Side-chain changes in a minibinder against a bacterial Aha1-like protein

The target, a bacterial Activator of Hsp90 ATPase homologue 1/2-like C-terminal domain-containing protein, has the sequence: MTRGFEAINSVNIDAPRADVWDALTNPAKVKEYLHGTEMSTDWKVGSPIYWRGEWKGKSYEDKGKILEVEPQRLISYTHWSPLGGSEDKPENYHTVTYELDGDDGKTTLTLTQDNNPTKEDAEKMAKDNWGPVLKGLKETAEKQT

The starting binder, a helical chain of 67 residues, has the sequence: MSDEEKDVLFDIAEKLVKEYKEVKESGKYSEEEAKRWLDERVDELRKKMSGKEKLVYNRYLKINLAD

Predicted starting complex, target first:
């Protein structure tokens, strides 16, 4: 189910789905390509997921809830961040979905994020926010291969 | 990225969020107008940044907004 406009971005990764899955779900890998962000979850549907960061004693926390987990094929969760400038209320959350597709040694990873106020906002989110994330994830996953 | 480069990005984020809070408290802007004010300035600054810098800067924005 989608609300508002969707940010959509994808990358082709020269790595098998298992390695891309590890890059998506392993906190050590996430910390690498997000430059220090600490992800925490047990990846069970209904459980919370958090992202925390710190600089010189000051910190932030993004949070959400796991919606779907299909190993090596799909992850979906809700996500809220202080960067959104909005209060921590259900209507201000996004649904983020990663889909993996591919075979021996090559994976296409597609990201979607809903609840962008305008089409232009969705396009900027996909390019300026998710672009760097997907590039870093690709690089991290490919190092394992 | 060096600590010096991170400190520069943090200072930029800290200054902008401070201005944003003053805009909100000024009484001249609705909540939505203040948020648009912030978004426009964030977008302008990020045009000059690499992908890595954008990610680190976003983190520092989150820290200052949560503060």
């Amino acid at each position: 189910m989608t609300r508002g406009f969707e940010a959509i971005n994808s990358v082709n990764i020269d790595a098998p789905r298992a390695d891309v899955w590890d890059a998506l779900t392993n906190p050590a890998k996430v910390k690498e390509y997000l430059h220090g962000t600490e992800m925490s979850t047990d990846w069970k549907v209904g459980s919370p997921i958090y992202w925390r960061g710190e600089w010189k004693g000051k910190s932030y926390e993004d949070k959400g809830k796991i919606l779907e987990v299909e190993p090596q094929r799909l992850i979906s969760y809700t996500h809220w961040s202080p960067l959104g400038g909005s209060e921590d209320k259900p209507e201000n959350y996004h649904t983020v979905t990663y889909e993996l597709d591919g075979d021996d040694g090559k994976t296409t990873l597609t990201l979607t994020q809903d609840n962008n106020p305008t089409k232009e906002d969705a396009e900027k989110m996909a390019k300026d926010n998710w672009g760097p994330v997907l590039k870093g994830l690709k690089e991290t996953a490919e190092k394992q291969t | 990225m060096s600590d010096e480069e991170k400190d520069v990005l943090f200072d930029i984020a800290e200054k902008l969020v401070k201005e944003y809070k003053e805009v909100k408290e000024s009484g001249k802007y609705s909540e939505e107008e203040a948020k648009r004010w912030l978004d426009e300035r964030v977008d302008e600054l990020r045009k000059k940044m690499s992908g890595k810098e954008k990610l680190v800067y976003n983190r520092y924005l989150k820290i200052n907004l949560a503060d």

The site on the target includes strand residues W55, K58, Y60 and D62, a patch from P82 to G85, the region around L34 and H35, and a helical stretch from D121 to V133. The binder's third helix makes most of the starting contacts, while its first helix reaches target W55 and its second reaches target G84 and K124. From here on, residues belong to the binder unless marked as the target's.

All structures here are models, and every effect on binding comes from a computed score, not an experiment. Each candidate is built from the running best and compared with it.

Candidate 1. E14→D + K52→I. In helix 1, E14 grazes target K58; in helix 3, K52 lies against target H35. The pair ranks far worse and is discarded. No reliable binding pose emerges, so the effects of shortening the acid and of replacing lysine with a branched hydrocarbon cannot be separated.

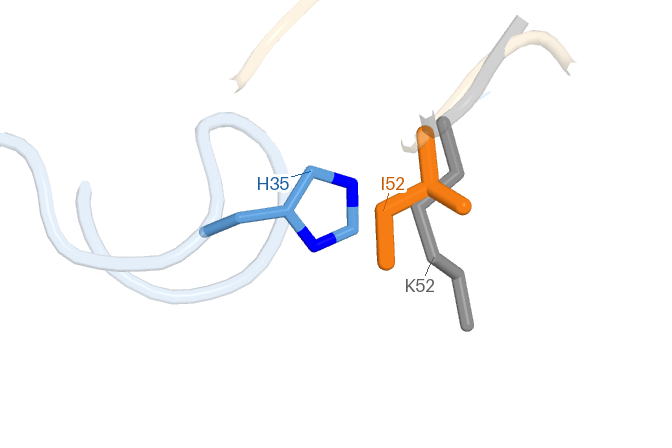
K52→I near target H35, overlaid on the earlier pose, with the old side chain gray, the new one orange and target residues blue. In every panel, a dashed line is a polar contact in that particular model; the text follows the consensus of the predictions, so the two can differ.

Candidate 2. Y20→L + L61→Y. Y20, in helix 1, has no consistent target contact, whereas L61, in helix 3, rests on target L83. Predicted binding is greatly reduced, and the complex cannot be modelled with confidence. Tyrosine may fit poorly against target L83, or losing Y20 may disturb the binder's own fold.

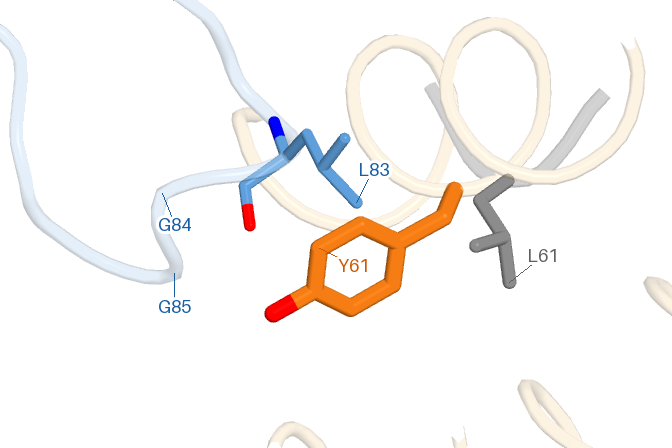
L61→Y overlaid on the earlier pose, with target L83, G84 and G85.

Candidate 3. K54→R + I63→M. Both lie in helix 3, where K54 forms a salt bridge with target D128 and I63 spans target E54, W55 and K58 to Y60. Predicted binding is essentially unchanged, and the starting design stays. Arginine finds no lasting partner, and methionine retains only target K58 to Y60. New contacts from helix 1, including a salt bridge between D11 and target K56, may offset these losses.

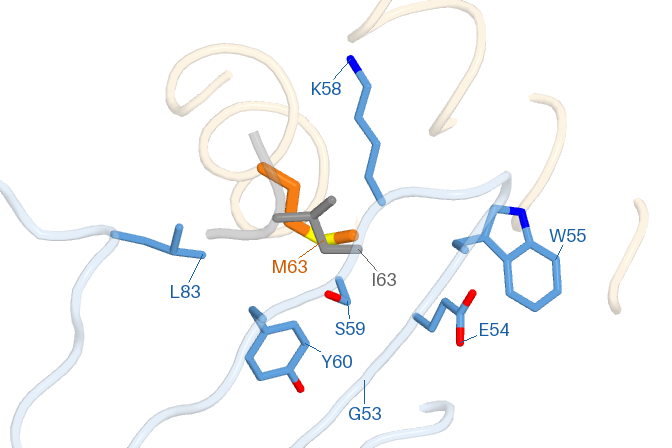
I63→M with target W55, K58, S59, Y60 and nearby residues.

Candidate 4. F10→T + E14→I. In helix 1, F10 lies against target W55 and E14 just reaches target K58. The candidate is far inferior by the score and has no dependable pose. Removing an aromatic partner for the tryptophan is a plausible cause, although both new residues also branch at the β-carbon, which helices tend to disfavor.

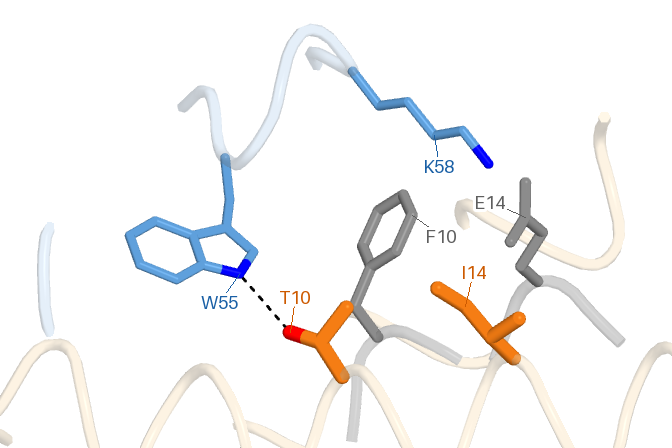
F10→T + E14→I with target W55 and K58.

Candidate 5. L55→I. This helix 3 leucine touches target H35 and P132. Predicted affinity is higher, and the candidate becomes the running best. Isoleucine keeps those neighbors and adds target L34, while R59 gains a hydrogen bond to target T37 and K54 loses its salt bridge. Since leucine and isoleucine are isomers, the gain probably reflects a better match of shape to this largely nonpolar spot.

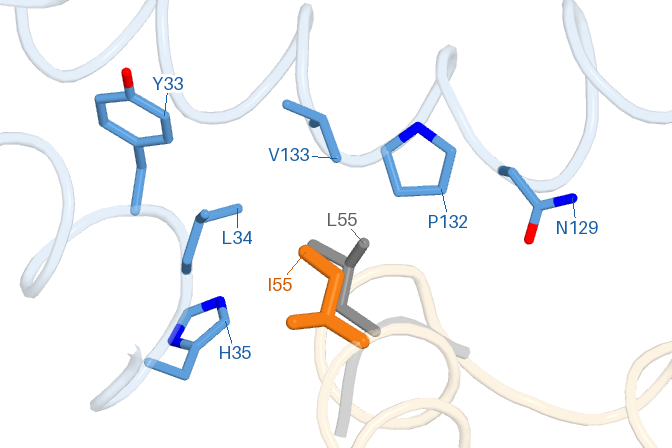
L55→I with target L34, H35, P132 and their neighbors.

Candidate 6. R59→N + A66→Q. In helix 3, R59 hydrogen-bonds to target T37 and the backbone of target L34 and H35, and contacts target G53 and Y60. A66 skims target S59 and P82. The combination is computed to be strongly unfavorable, and its placement is uncertain. Asparagine might lack arginine's reach, or glutamine might crowd the helix end.

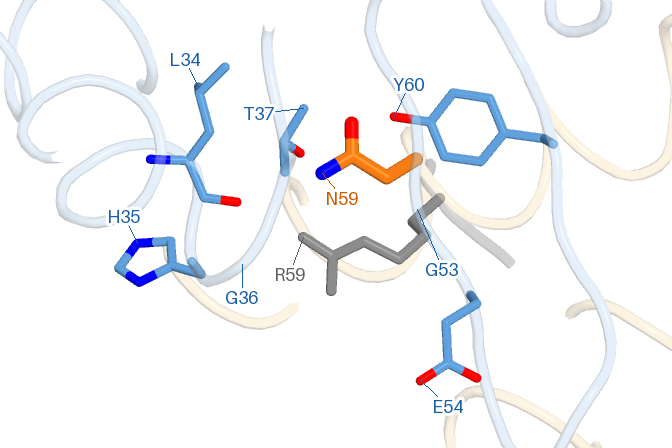
R59→N overlaid on the earlier pose, with target L34 to T37 and Y60.

Candidate 7. K35→F + R59→N. K35, in helix 2, touches target G84, and R59 holds the network just described. This pair ranks better and is carried forward. F35 covers target G84 and G85, where the absence of side chains plausibly lets a flat ring approach the backbone. N59 hydrogen-bonds to target Y60 and the backbone of target L34, and salt bridges appear from E14 to target K58 and from D39 to target K124. Neither change can be credited alone, but the previous failure now seems to reflect either Q66 or a dependence of N59 on F35.

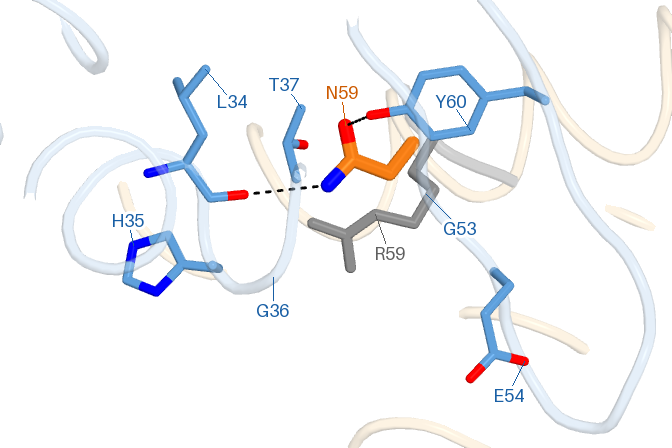
R59→N with target L34 to T37 and Y60.

Candidate 8. L61→I. The leucine's partner is target L83. Predicted affinity is lower, so leucine stays. Isoleucine still touches target L83, but R46 loses a hydrogen bond to the backbone of target D128. The swap that helps at position 55 thus hurts here, perhaps because branching near the backbone shifts how the helices sit.

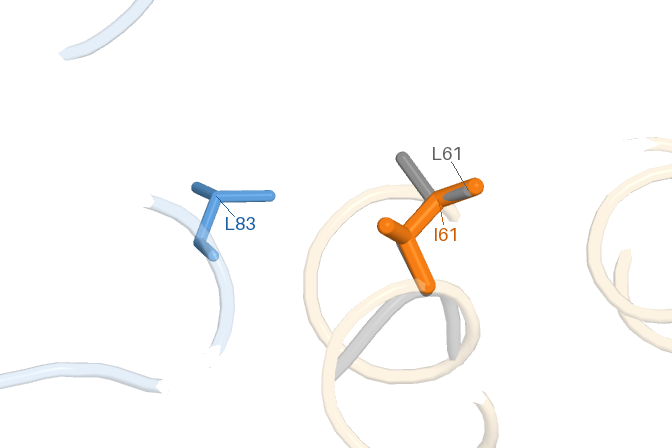
L61→I beside target L83.

Candidate 9. K6→R. This helix 1 lysine lies along target W55. The candidate ranks about the same and is not adopted. Arginine makes the same contact, suggesting that either long, basic side chain can cover the indole ring.

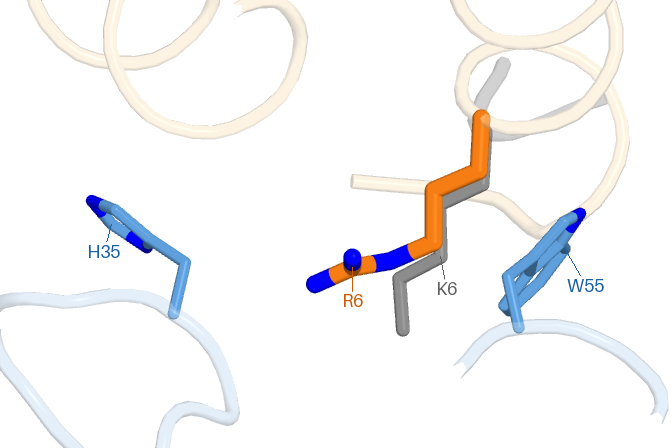
K6→R with target H35 and W55.

Candidate 10. L61→Q. Again the change replaces the leucine resting on target L83. Predicted binding is sharply reduced, with no trustworthy pose. A polar amide probably cannot substitute for this hydrophobic contact. Together with the isoleucine and tyrosine candidates, the result suggests that position 61 needs both the shape and the nonpolar character of leucine.

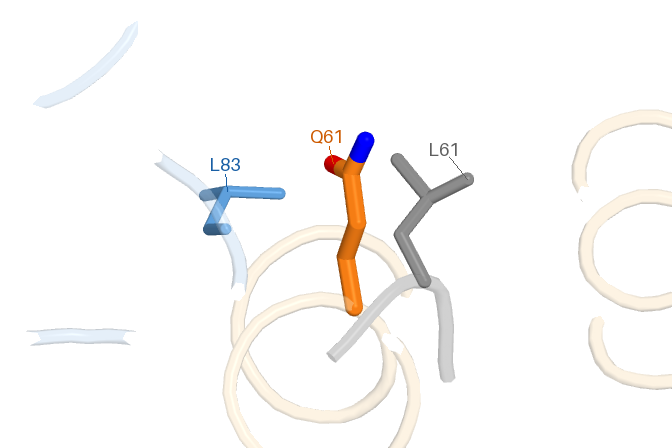
L61→Q overlaid on the earlier pose, beside target L83.

Candidate 11. K62→T + I63→D. K62, in helix 3, touches target Y60 and L83 and forms a salt bridge with target D62; I63 lies across the target's strands from E54 to Y60. The candidate ranks far worse, and no convincing complex is found. Removing an ion pair and putting a charge into a packed position could each be responsible.

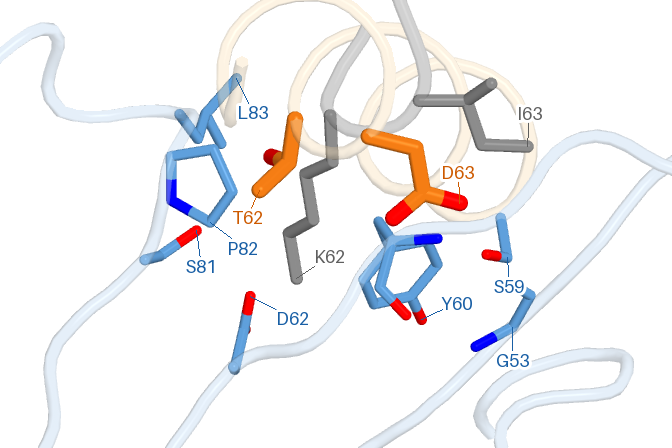
K62→T + I63→D overlaid on the earlier pose, with target Y60, D62, L83 and nearby residues.

Candidate 12. F35→L + I63→T. F35 covers target G84 and G85, and I63 contacts target W55, Y60 and neighboring residues. This candidate is far inferior by the score, with an unresolved binding mode. Each change removes nonpolar surface. Position 63 appears to accept methionine more readily than small polar residues, though each comparison includes another change.

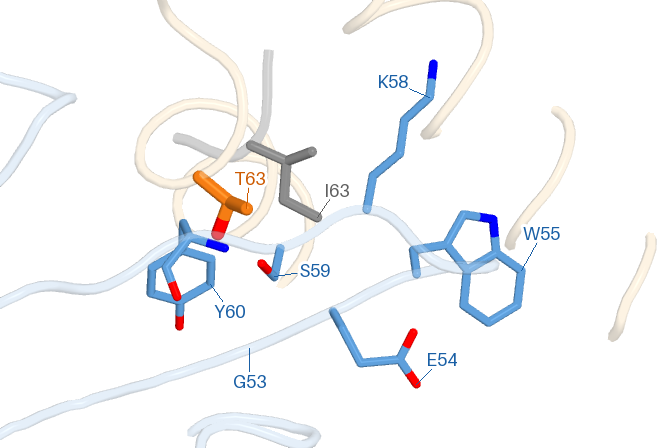
I63→T overlaid on the earlier pose, with target G53 to W55 and K58 to Y60.

Candidate 13. Y60→F + N64→F. In helix 3, the binder's Y60 meets target W55, while N64 has no persistent target contact. The pair is computed to be favorable and becomes the running best. F60 keeps the tryptophan contact without a hydroxyl, F64 lightly brushes target K58, and F10 extends to target K56; the E14 salt bridge is lost. A more hydrophobic face toward these strands may explain the gain, but the changes' shares are unknown.

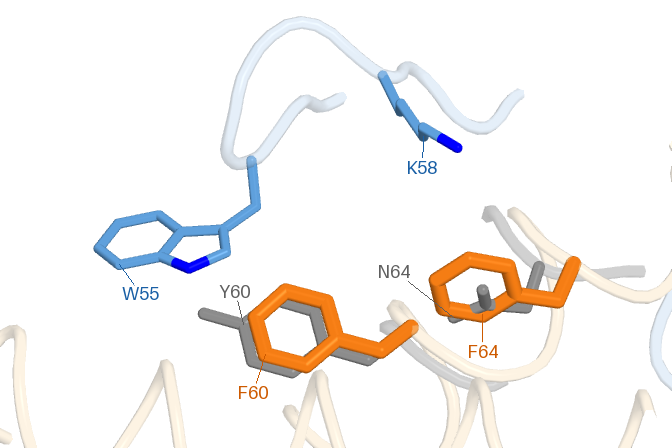
Y60→F + N64→F with target W55 and K58.

Candidate 14. N58→D + N59→R. In helix 3, N58 touches target L83 and hydrogen-bonds to target N129, while N59 bonds to target T37, Y60 and the L34 backbone. Predicted affinity is much lower. D58 retains target L83 but loses the hydrogen bond, R59 bonds instead to the backbone of target H35, and R46 loses contacts with target D128 and N129. Because arginine served at position 59 in earlier designs, the new negative charge at 58 is the likelier culprit.

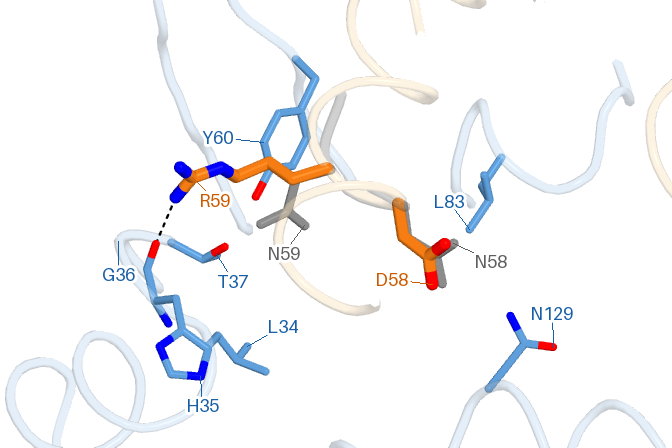
N58→D + N59→R with target L34 to T37, Y60, L83 and N129.

Candidate 15. F64→L. The ring makes only glancing contact with target K58. The change ranks worse, and F64 is retained. Leucine has no stable target contact, D7 loses its hydrogen bond to target W55, and F10 leaves target K56. The slight direct contact hardly explains the result; F64 may instead help to position helix 1.

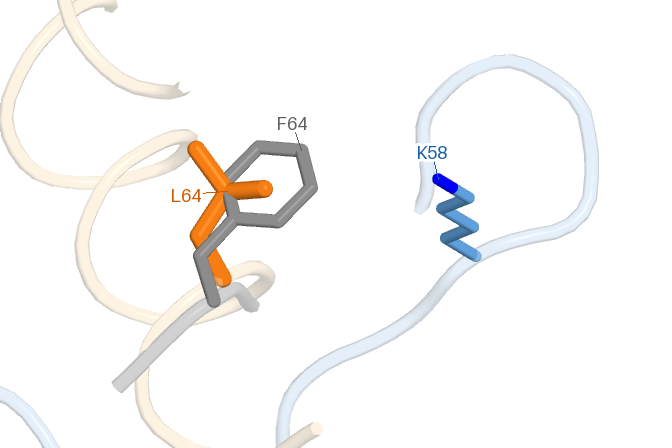
F64→L near target K58.

Candidate 16. F10→L + K62→N. F10 contacts target W55 and K56. K62 pairs with target D62 and touches target Y60, P82 and L83. Predicted binding is reduced. L10 shifts to target K58, while N62 touches target P82 and hydrogen-bonds to the backbone of target L83. That new bond apparently cannot repay the lost aromatic contact, the salt bridge and the bond from N58 to target N129, which also disappears.

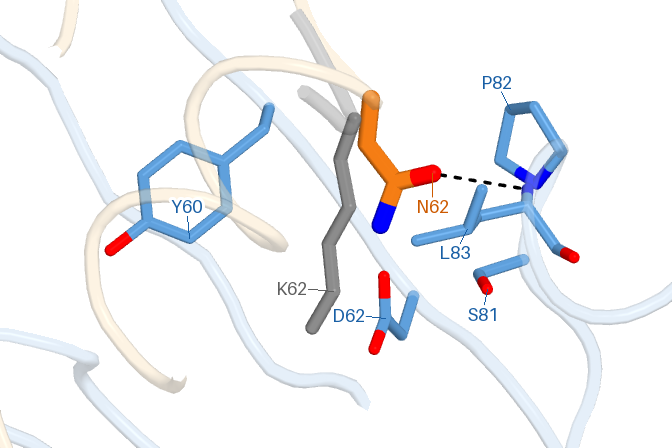
K62→N with target Y60, D62 and S81 to L83.

Candidate 17. R36→A. This helix 2 arginine forms a salt bridge with target D121. Predicted binding is about the same, and the running best stands. Alanine makes no regular contact, but D39 also ceases to lie close to the like-charged target D121. The bridge may be worth little, or its loss may be balanced by reduced repulsion.

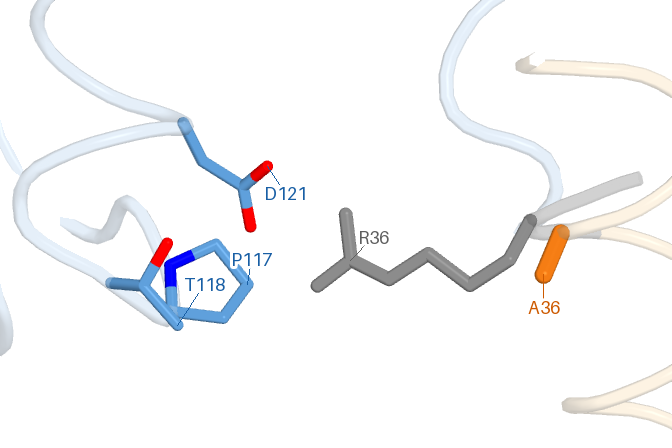
R36→A with target P117, T118 and D121.

Candidate 18. K52→S. The lysine rests against target H35. The change is computed to be roughly neutral and is not kept. Serine still touches the histidine, so neither length nor charge seems necessary here. This leaves open whether β-branched I52 or its companion D14 caused the first candidate's failure.

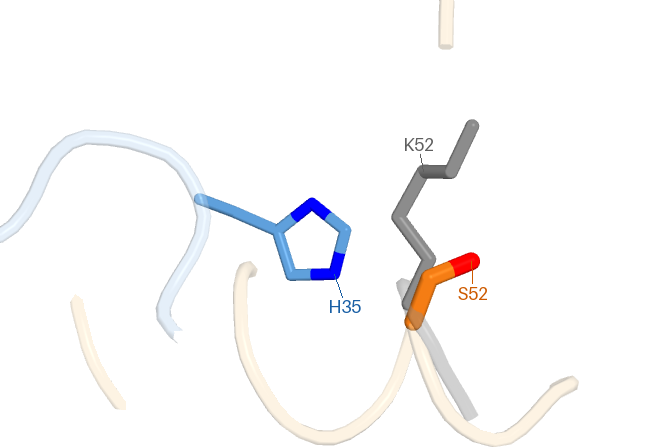
K52→S beside target H35.

Candidate 19. E32→K + N59→P. E32, in helix 2, has no settled target partner; N59 hydrogen-bonds to target L34, T37 and Y60. The pair ranks far worse and yields no credible pose. Proline is the likelier cause, since it removes those side-chain bonds and tends to kink a helix, although the charge reversal is not tested alone.

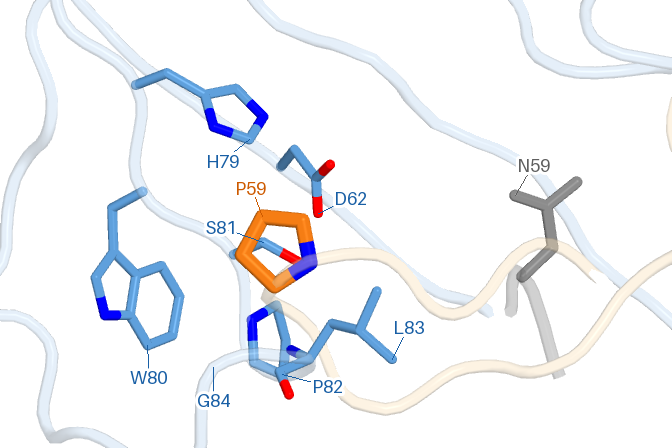
N59→P overlaid on the earlier pose, with target D62 and H79 to G84.

The best design overall is candidate 13, which carries K35→F + L55→I + R59→N + Y60→F + N64→F. It ranks far better than the start, and its interface is predicted with confidence. Its sequence is: MSDEEKDVLFDIAEKLVKEYKEVKESGKYSEEEAFRWLDERVDELRKKMSGKEKIVYNNFLKIFLAD

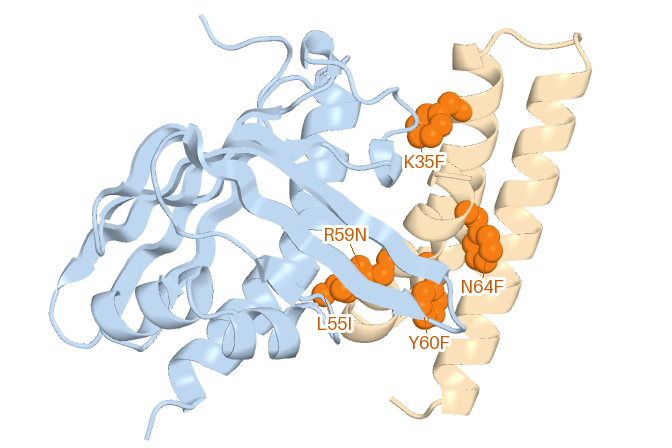
The final complex, with the target pale blue, the binder pale orange and side chains that differ from the start as orange spheres.

Against this target, the predictions favor a third helix with closely fitted nonpolar side chains. The clearest evidence, from single changes, supports isoleucine at 55 against target L34, H35, P132 and V133, leucine at 61 against target L83, and phenylalanine at 64 despite its marginal contact. Paired changes suggest keeping a sizable hydrophobic residue at 63, aromatic rings at 10 and 60 beside target W55, and phenylalanine at 35 over target G84 and G85.

The favored polar residues have specific partners: N58 with target N129, N59 with target L34, T37 and Y60, and K62 with target D62. Positions 6, 36 and 52 appear more tolerant. The predictions argue against polar or β-branched replacements at 61 and, less directly, against small polar residues at 10 or 63, an acid at 58, loss of the lysine at 62, and proline within the third helix.